# Side-chain swaps in a nanobody against quinol monooxygenase YgiN

The starting design is a 120-residue nanobody that sits across a helical stretch of the Actinomycetes quinol monooxygenase YgiN, with CDR3 reaching over to the neighbouring strands. All structures and binding outcomes here are computed, and none has been checked by experiment.

Target: MTYGRLGRFTAQPGGRDELVAVLRRAAEAMHRDPGCLHYVVGTSQEPDAVWVWEAWTDKAAHDASLEPPEVRETIAAAMPLIAGMSDVAELDVVGGKGLPEEHA

Starting binder: EVQLAESGGGLVEPGGSLRLSCAASGRTFRIRIMGWGRQAPGKQRELVATITDRGTAFYVDSVKGRFTISRDNAKNTVYLQMNSLKPEDTAVYYCNAALIPDFDEDGWSWGQGTQVTVSS

Numbering is sequential along each chain, not an antibody scheme. Binder Ile33, Leu47, Thr50 and Phe58 lie against the target's helical surface from Glu73 to Pro80. Binder Asp53 pairs with target Arg72, and binder Phe103 nestles among target Phe9, Leu23, Ile75, Ala78 and Ile82. Every swap is made in the binder, on the best design so far, which I call the template.

## Round 1: Arg32→Pro and Asp104→Leu

Arg32 in CDR1 forms a salt bridge with target Glu67 but also lies against the like-charged target Arg72. Asp104 in CDR3 touches target Val88. Together, the swaps improve predicted affinity, and both enter the template.

Pro32 still touches target Arg72, while Leu104 lies along target Arg5, Leu6 and Gly7. Relieving charge repulsion may help, as may taking a carboxylate away from a nonpolar neighbour, but neither swap can be credited alone.

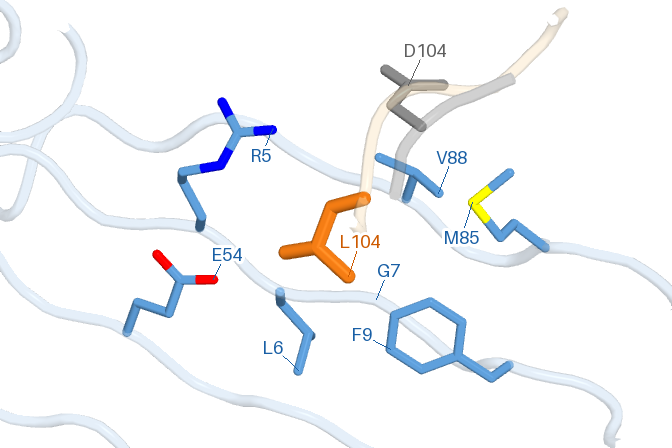
Asp104→Leu near target Arg5, Leu6, Gly7 and Val88, with the old side chain gray, the new one orange and target residues blue. Throughout, dashed lines are the polar contacts of just the one model drawn; the text counts only contacts that most of the models share.

## Round 2: Phe103→Arg

In the template, Phe103 in CDR3 rests against target Phe9 and Ile75. Phe103→Arg is expected to weaken binding severely, so the template stays.

The variant has no reliable modelled placement, which leaves no new contacts to read. A charged side chain is probably a poor guest in this hydrophobic pocket.

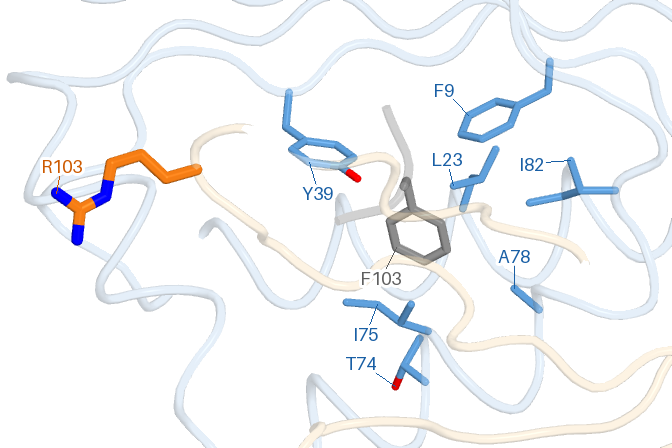
Phe103→Arg laid onto the template's pose, among target Phe9, Leu23, Ile75 and Ala78.

## Round 3: Asp53→Arg

Asp53 in CDR2 makes a salt bridge with target Arg72. All told, the Asp53→Arg variant is predicted to bind far more weakly, and it is dropped.

Again the binder cannot be placed with confidence. The likely cause is that an attractive pair becomes two positive charges facing each other.

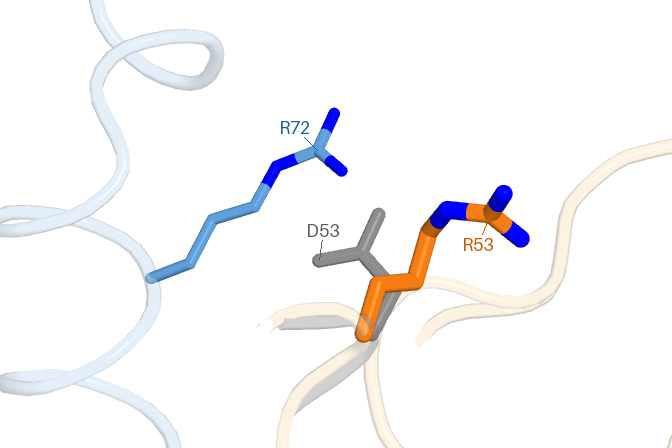
Asp53→Arg laid onto the template's pose, beside target Arg72.

## Round 4: Asp102→Lys and Phe103→Thr

Asp102 in CDR3 pairs with target Arg5 and touches target Leu66, while Phe103 contacts target Phe9 and Ile75. This variant shows a large loss of predicted affinity, and neither swap is kept.

Lys102 only grazes target Leu66, and Thr103 scarcely reaches target Arg5 and Val88. Binder Leu104 now meets target Ile75 and Ala78, which suggests a rearranged loop. The salt bridge and the ring go together, so their costs cannot be separated.

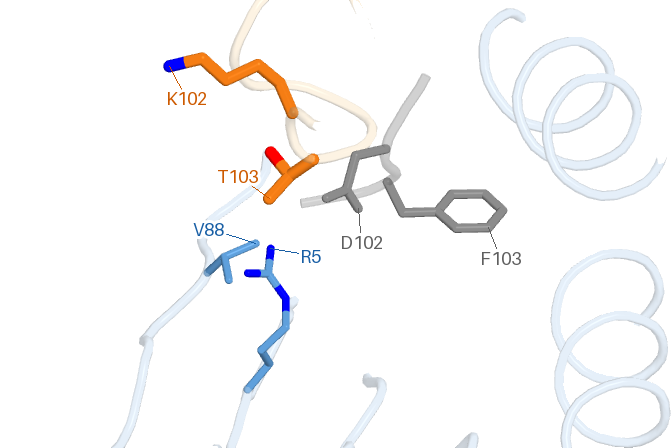
Phe103→Thr and Asp102→Lys near target Arg5 and Val88, with the old binder laid onto the new pose.

## Round 5: Leu104→Ser

Leu104 lies along target Arg5, Leu6 and Gly7. Applied to this binder, Leu104→Ser is predicted to be roughly neutral, and the template keeps leucine.

Ser104 only brushes target Phe9 and Val88, but binder Glu105 gains contact with target Gly84 and hydrogen bonds to the backbone of target Met85 and Ser86. Those may offset the lost packing, or leucine may contribute little to begin with.

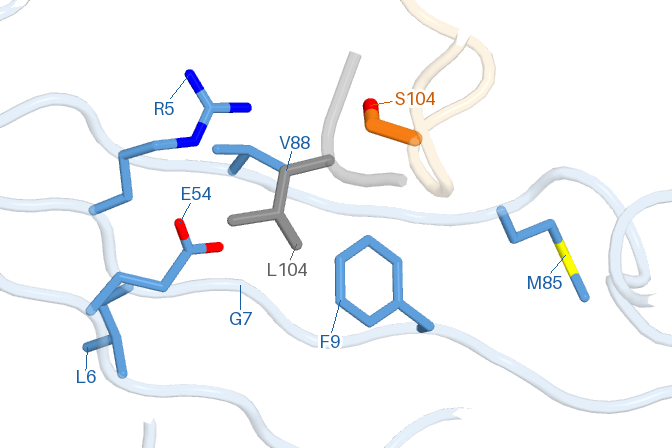
Leu104→Ser near target Arg5, Gly7, Phe9 and Val88.

## Round 6: Phe103→Asn

The Phe103 ring sits against target Phe9 and Ile75. Phe103→Asn probably impairs binding, going by the prediction, and is not carried forward.

Asn103 makes no lasting contact, although binder Ile100 picks up target Leu66. Since a neutral polar residue also loses ground, charge is unlikely to be the whole problem with arginine. The pocket seems to need hydrophobic bulk.

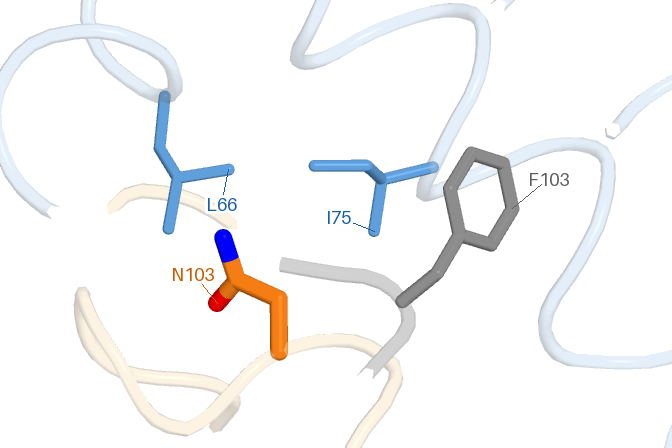
Phe103→Asn near target Leu66 and Ile75, with the old binder laid onto the new pose.

## Round 7: Leu104→Tyr

Leu104 covers the target strand from Arg5 to Gly7. The swap to tyrosine improves predicted affinity, and this variant becomes the template.

Tyr104 spans target Arg5, Gly7, Phe9, Ser86 and Val88. Binder Val60 gains target Pro80, and binder Glu105 bonds to the backbone of target Met85 and Ser86. Serine allows those same bonds without a net gain, so the ring's broader coverage is the likelier advantage.

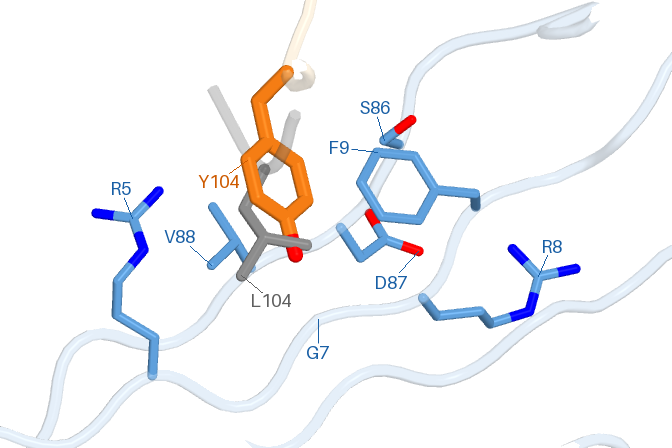
Leu104→Tyr against target Arg5, Gly7, Phe9, Ser86 and Val88.

## Round 8: Phe58→Leu

Phe58 in CDR2 lies over target Glu73, Ala76 and Ala77. Phe58→Leu is expected to weaken binding sharply, so phenylalanine stays.

Leu58 keeps both alanines but loses target Glu73. A flat ring probably covers this helix face better than a branched chain does, though that modest change in contacts hardly explains so large a drop.

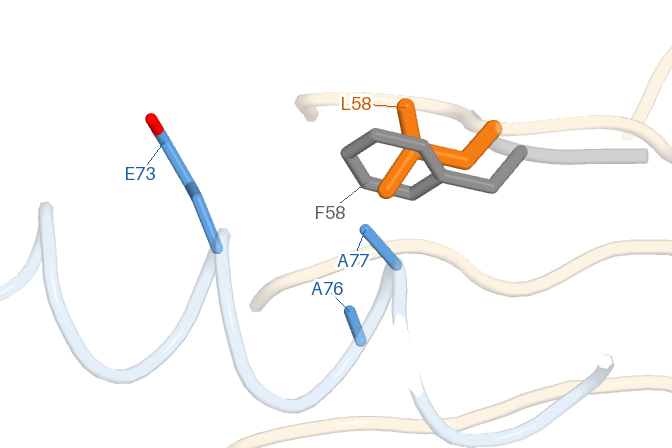
Phe58→Leu over target Glu73, Ala76 and Ala77.

## Round 9: Ala98→Tyr and Glu105→His

In CDR3, Ala98 just reaches target Met79. Glu105 touches target Gly84 and Ser86, with hydrogen bonds to the backbone of target Met85 and Ser86 and to that serine's side chain. All told, the variant binds more weakly in the model and is set aside.

Tyr98 meets target Ile75 and Met79, but His105 holds no stable contact, and binder Phe103 loses target Ala78. The missing hydrogen bonds are a plausible cause, as is crowding by the tyrosine.

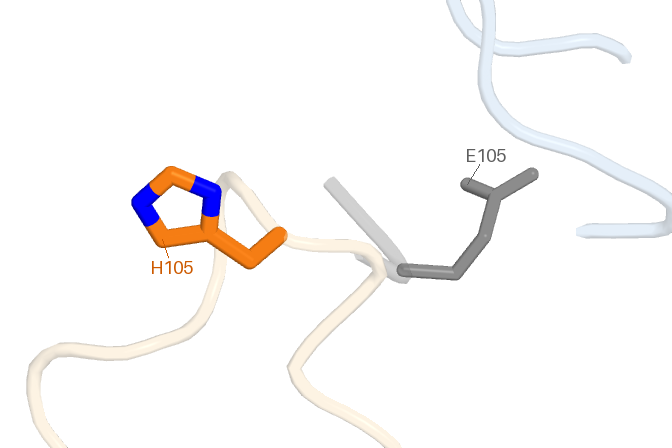
Glu105→His with the old binder laid onto the new pose and no target residue near enough to draw.

## Round 10: Trp108→Ile

Trp108 in CDR3 leans on target Met79. In this binder, Trp108→Ile is predicted to be detrimental, and the template is unchanged.

Ile108 hardly reaches the methionine, and binder Glu105 loses its hydrogen bonds to target Met85 and Ser86. The large indole may both contact the target and brace the loop.

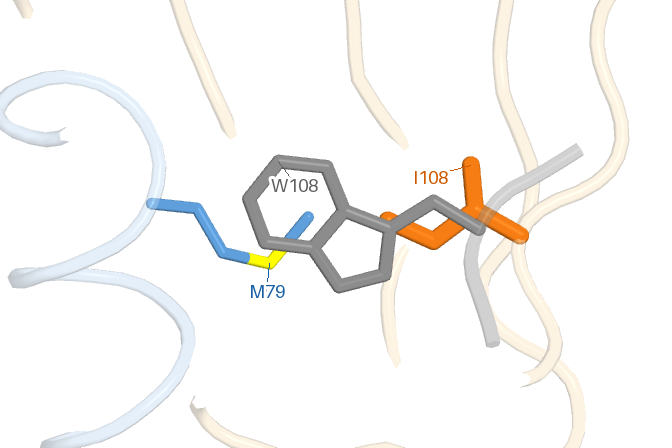
Trp108→Ile beside target Met79.

## Round 11: Thr52→His and Pro101→Tyr

Thr52 in CDR2 touches target Glu73, and Pro101 in CDR3 touches target Ile75. The pair brings a large loss of predicted affinity and is discarded.

The binder docks differently, with His52 skimming target Met79 and Pro80 and Tyr101 finding no consistent partner. Either larger side chain might not fit against the helix, or losing proline might reshape CDR3.

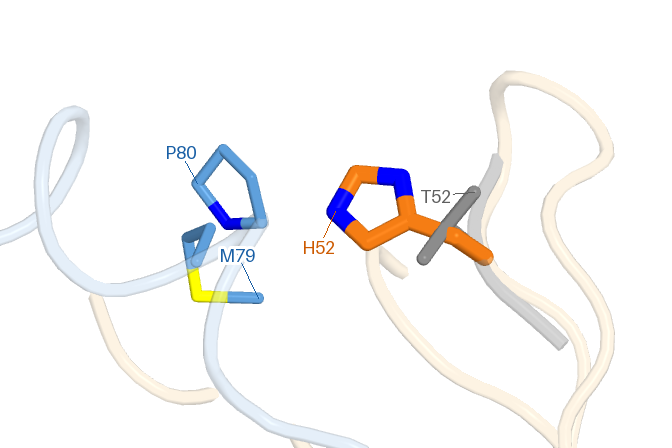
Thr52→His near target Met79 and Pro80, with the old binder laid onto the new pose.

## Round 12: Ala98→Asn

Ala98 makes only a glancing contact with target Met79. By the prediction, Ala98→Asn probably improves binding, and it joins the template.

Asn98 sits more fully against the methionine. Binder Tyr104 gains target Asp87, and binder Trp108 gains target Ile82. On the other hand, binder Val60 and Asp102 lose target Pro80 and Leu66 respectively, and binder Arg30 approaches the like-charged target Arg72. A modestly larger, neutral side chain may fill spare room well enough to outweigh these costs.

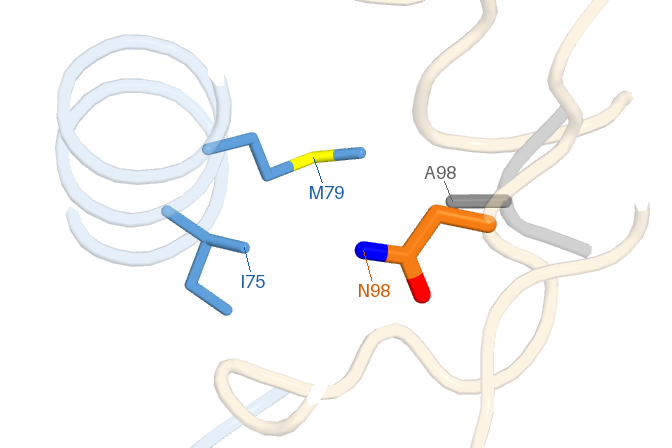
Ala98→Asn beside target Ile75 and Met79.

## Round 13: Thr50→Gly

Thr50 in CDR2 hydrogen-bonds to the backbone of target Ala76 and fits against target Ala76, Met79 and Pro80. The swap greatly weakens predicted affinity, so threonine stays.

Gly50 keeps none of this, and binder Ile33 loses target Ala76 and Met79. Binder Phe58 picks up target Met79 and Pro80, and binder Thr52 bonds to target Glu73, but these do not compensate. Removing the side chain likely leaves a central gap and a backbone group without its partner.

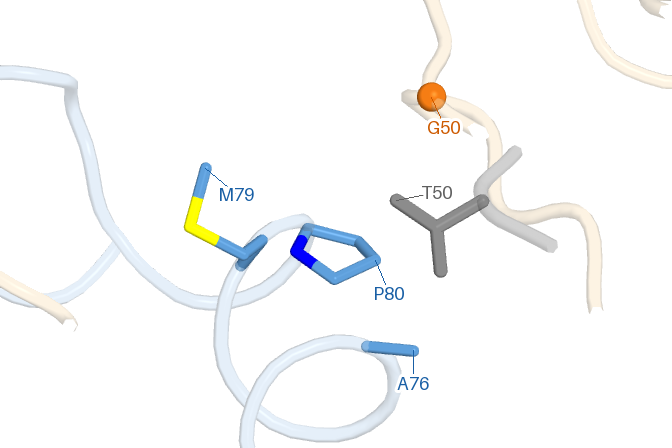
Thr50→Gly near target Ala76, Met79 and Pro80.

## Round 14: Phe58→Tyr

Phe58 covers target Glu73, Ala76 and Ala77. Phe58→Tyr is expected to leave binding about as it is, and the template keeps phenylalanine.

Tyr58 retains both alanines and hydrogen-bonds to target Glu73, as binder Thr52 now does too. Set beside the leucine result, this suggests that the ring is what matters. Extra hydrogen bonds often add little when water can supply the same ones.

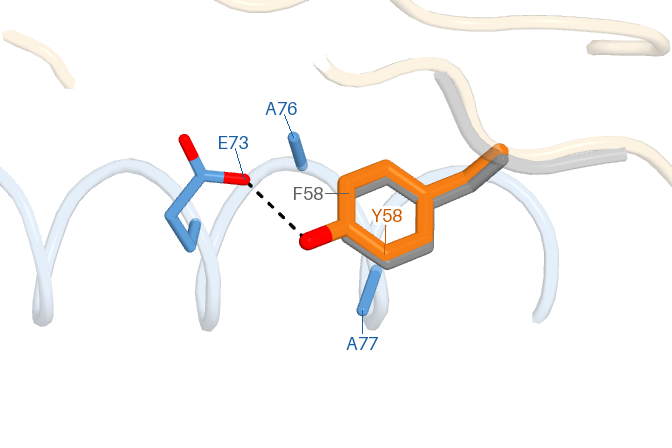
Phe58→Tyr over target Glu73, Ala76 and Ala77.

## Round 15: Trp108→Phe

Trp108 now touches both Met79 and Ile82 of the target. Overall, the Trp108→Phe variant is modelled as binding more weakly, and it is not kept.

Phe108 holds only the methionine. Binder Tyr104 gains target Arg5, but binder Glu105 loses its backbone hydrogen bonds, just as with isoleucine. Even an aromatic replacement seems too small to support the loop.

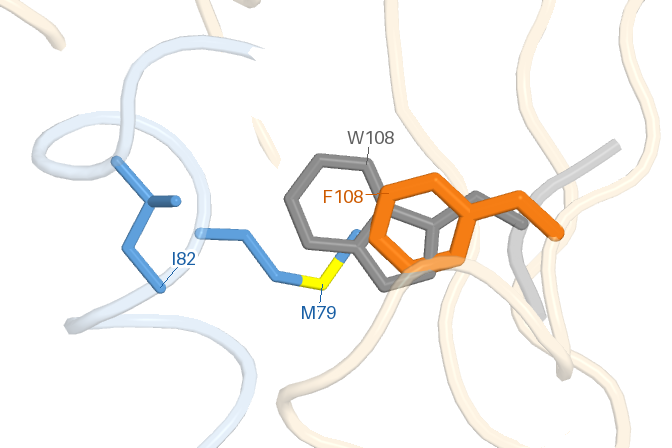
Trp108→Phe beside target Met79 and Ile82.

## Round 16: Asn98→Asp

Asn98 rests against target Met79. The Asn98→Asp variant gives a large loss of predicted affinity, so asparagine stays.

Asp98 still touches the methionine, while binder Arg30 and Ile33 are no longer close to target Arg72, so the contacts explain little. Because the two side chains are nearly the same shape, the likely cost is burying a negative charge against a nonpolar surface.

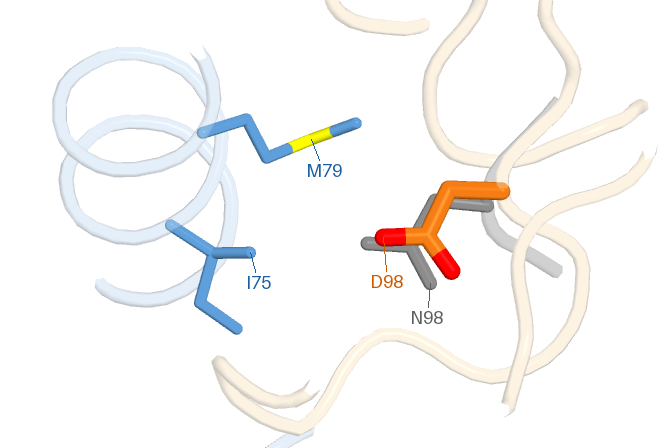
Asn98→Asp beside target Ile75 and Met79.

## The final design and what this target wants

The best design is the template from round 12, carrying Arg32→Pro, Ala98→Asn and Asp104→Tyr (by way of leucine). It is predicted to bind far better than the start, and its interface is modelled with confidence.

Final binder: EVQLAESGGGLVEPGGSLRLSCAASGRTFRIPIMGWGRQAPGKQRELVATITDRGTAFYVDSVKGRFTISRDNAKNTVYLQMNSLKPEDTAVYYCNANLIPDFYEDGWSWGQGTQVTVSS

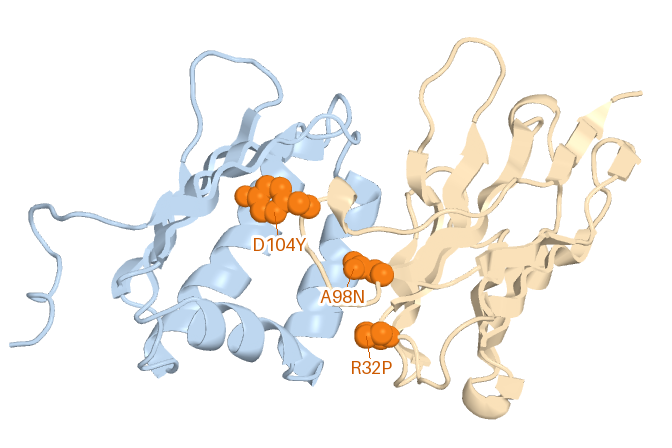
The final complex, with the target pale blue, the binder pale orange and side chains that differ from the start as orange spheres.

Along the target's helical surface, the predictions favor threonine at binder position 50 for packing and a backbone hydrogen bond, phenylalanine or tyrosine at 58, and aspartate at 53 opposite target Arg72. Proline at binder position 32 is compatible with that arginine, though it is never tested alone. Around target Met79, they favor neutral asparagine at binder position 98 and a full-sized tryptophan at 108.

Toward the target's strands, they favor binder Phe103 in the hydrophobic pocket and a broad tyrosine ring at 104, apparently supported by binder Glu105 bonding to the backbone of target Met85 and Ser86.

The changes they disfavor in the binder are polar or charged residues at 103, positive charge at 53, negative charge at 98, and smaller side chains at 50, 58 or 108. Lys102, His105, Tyr98, His52 and Tyr101 also deserve caution, although each appears only in a paired swap.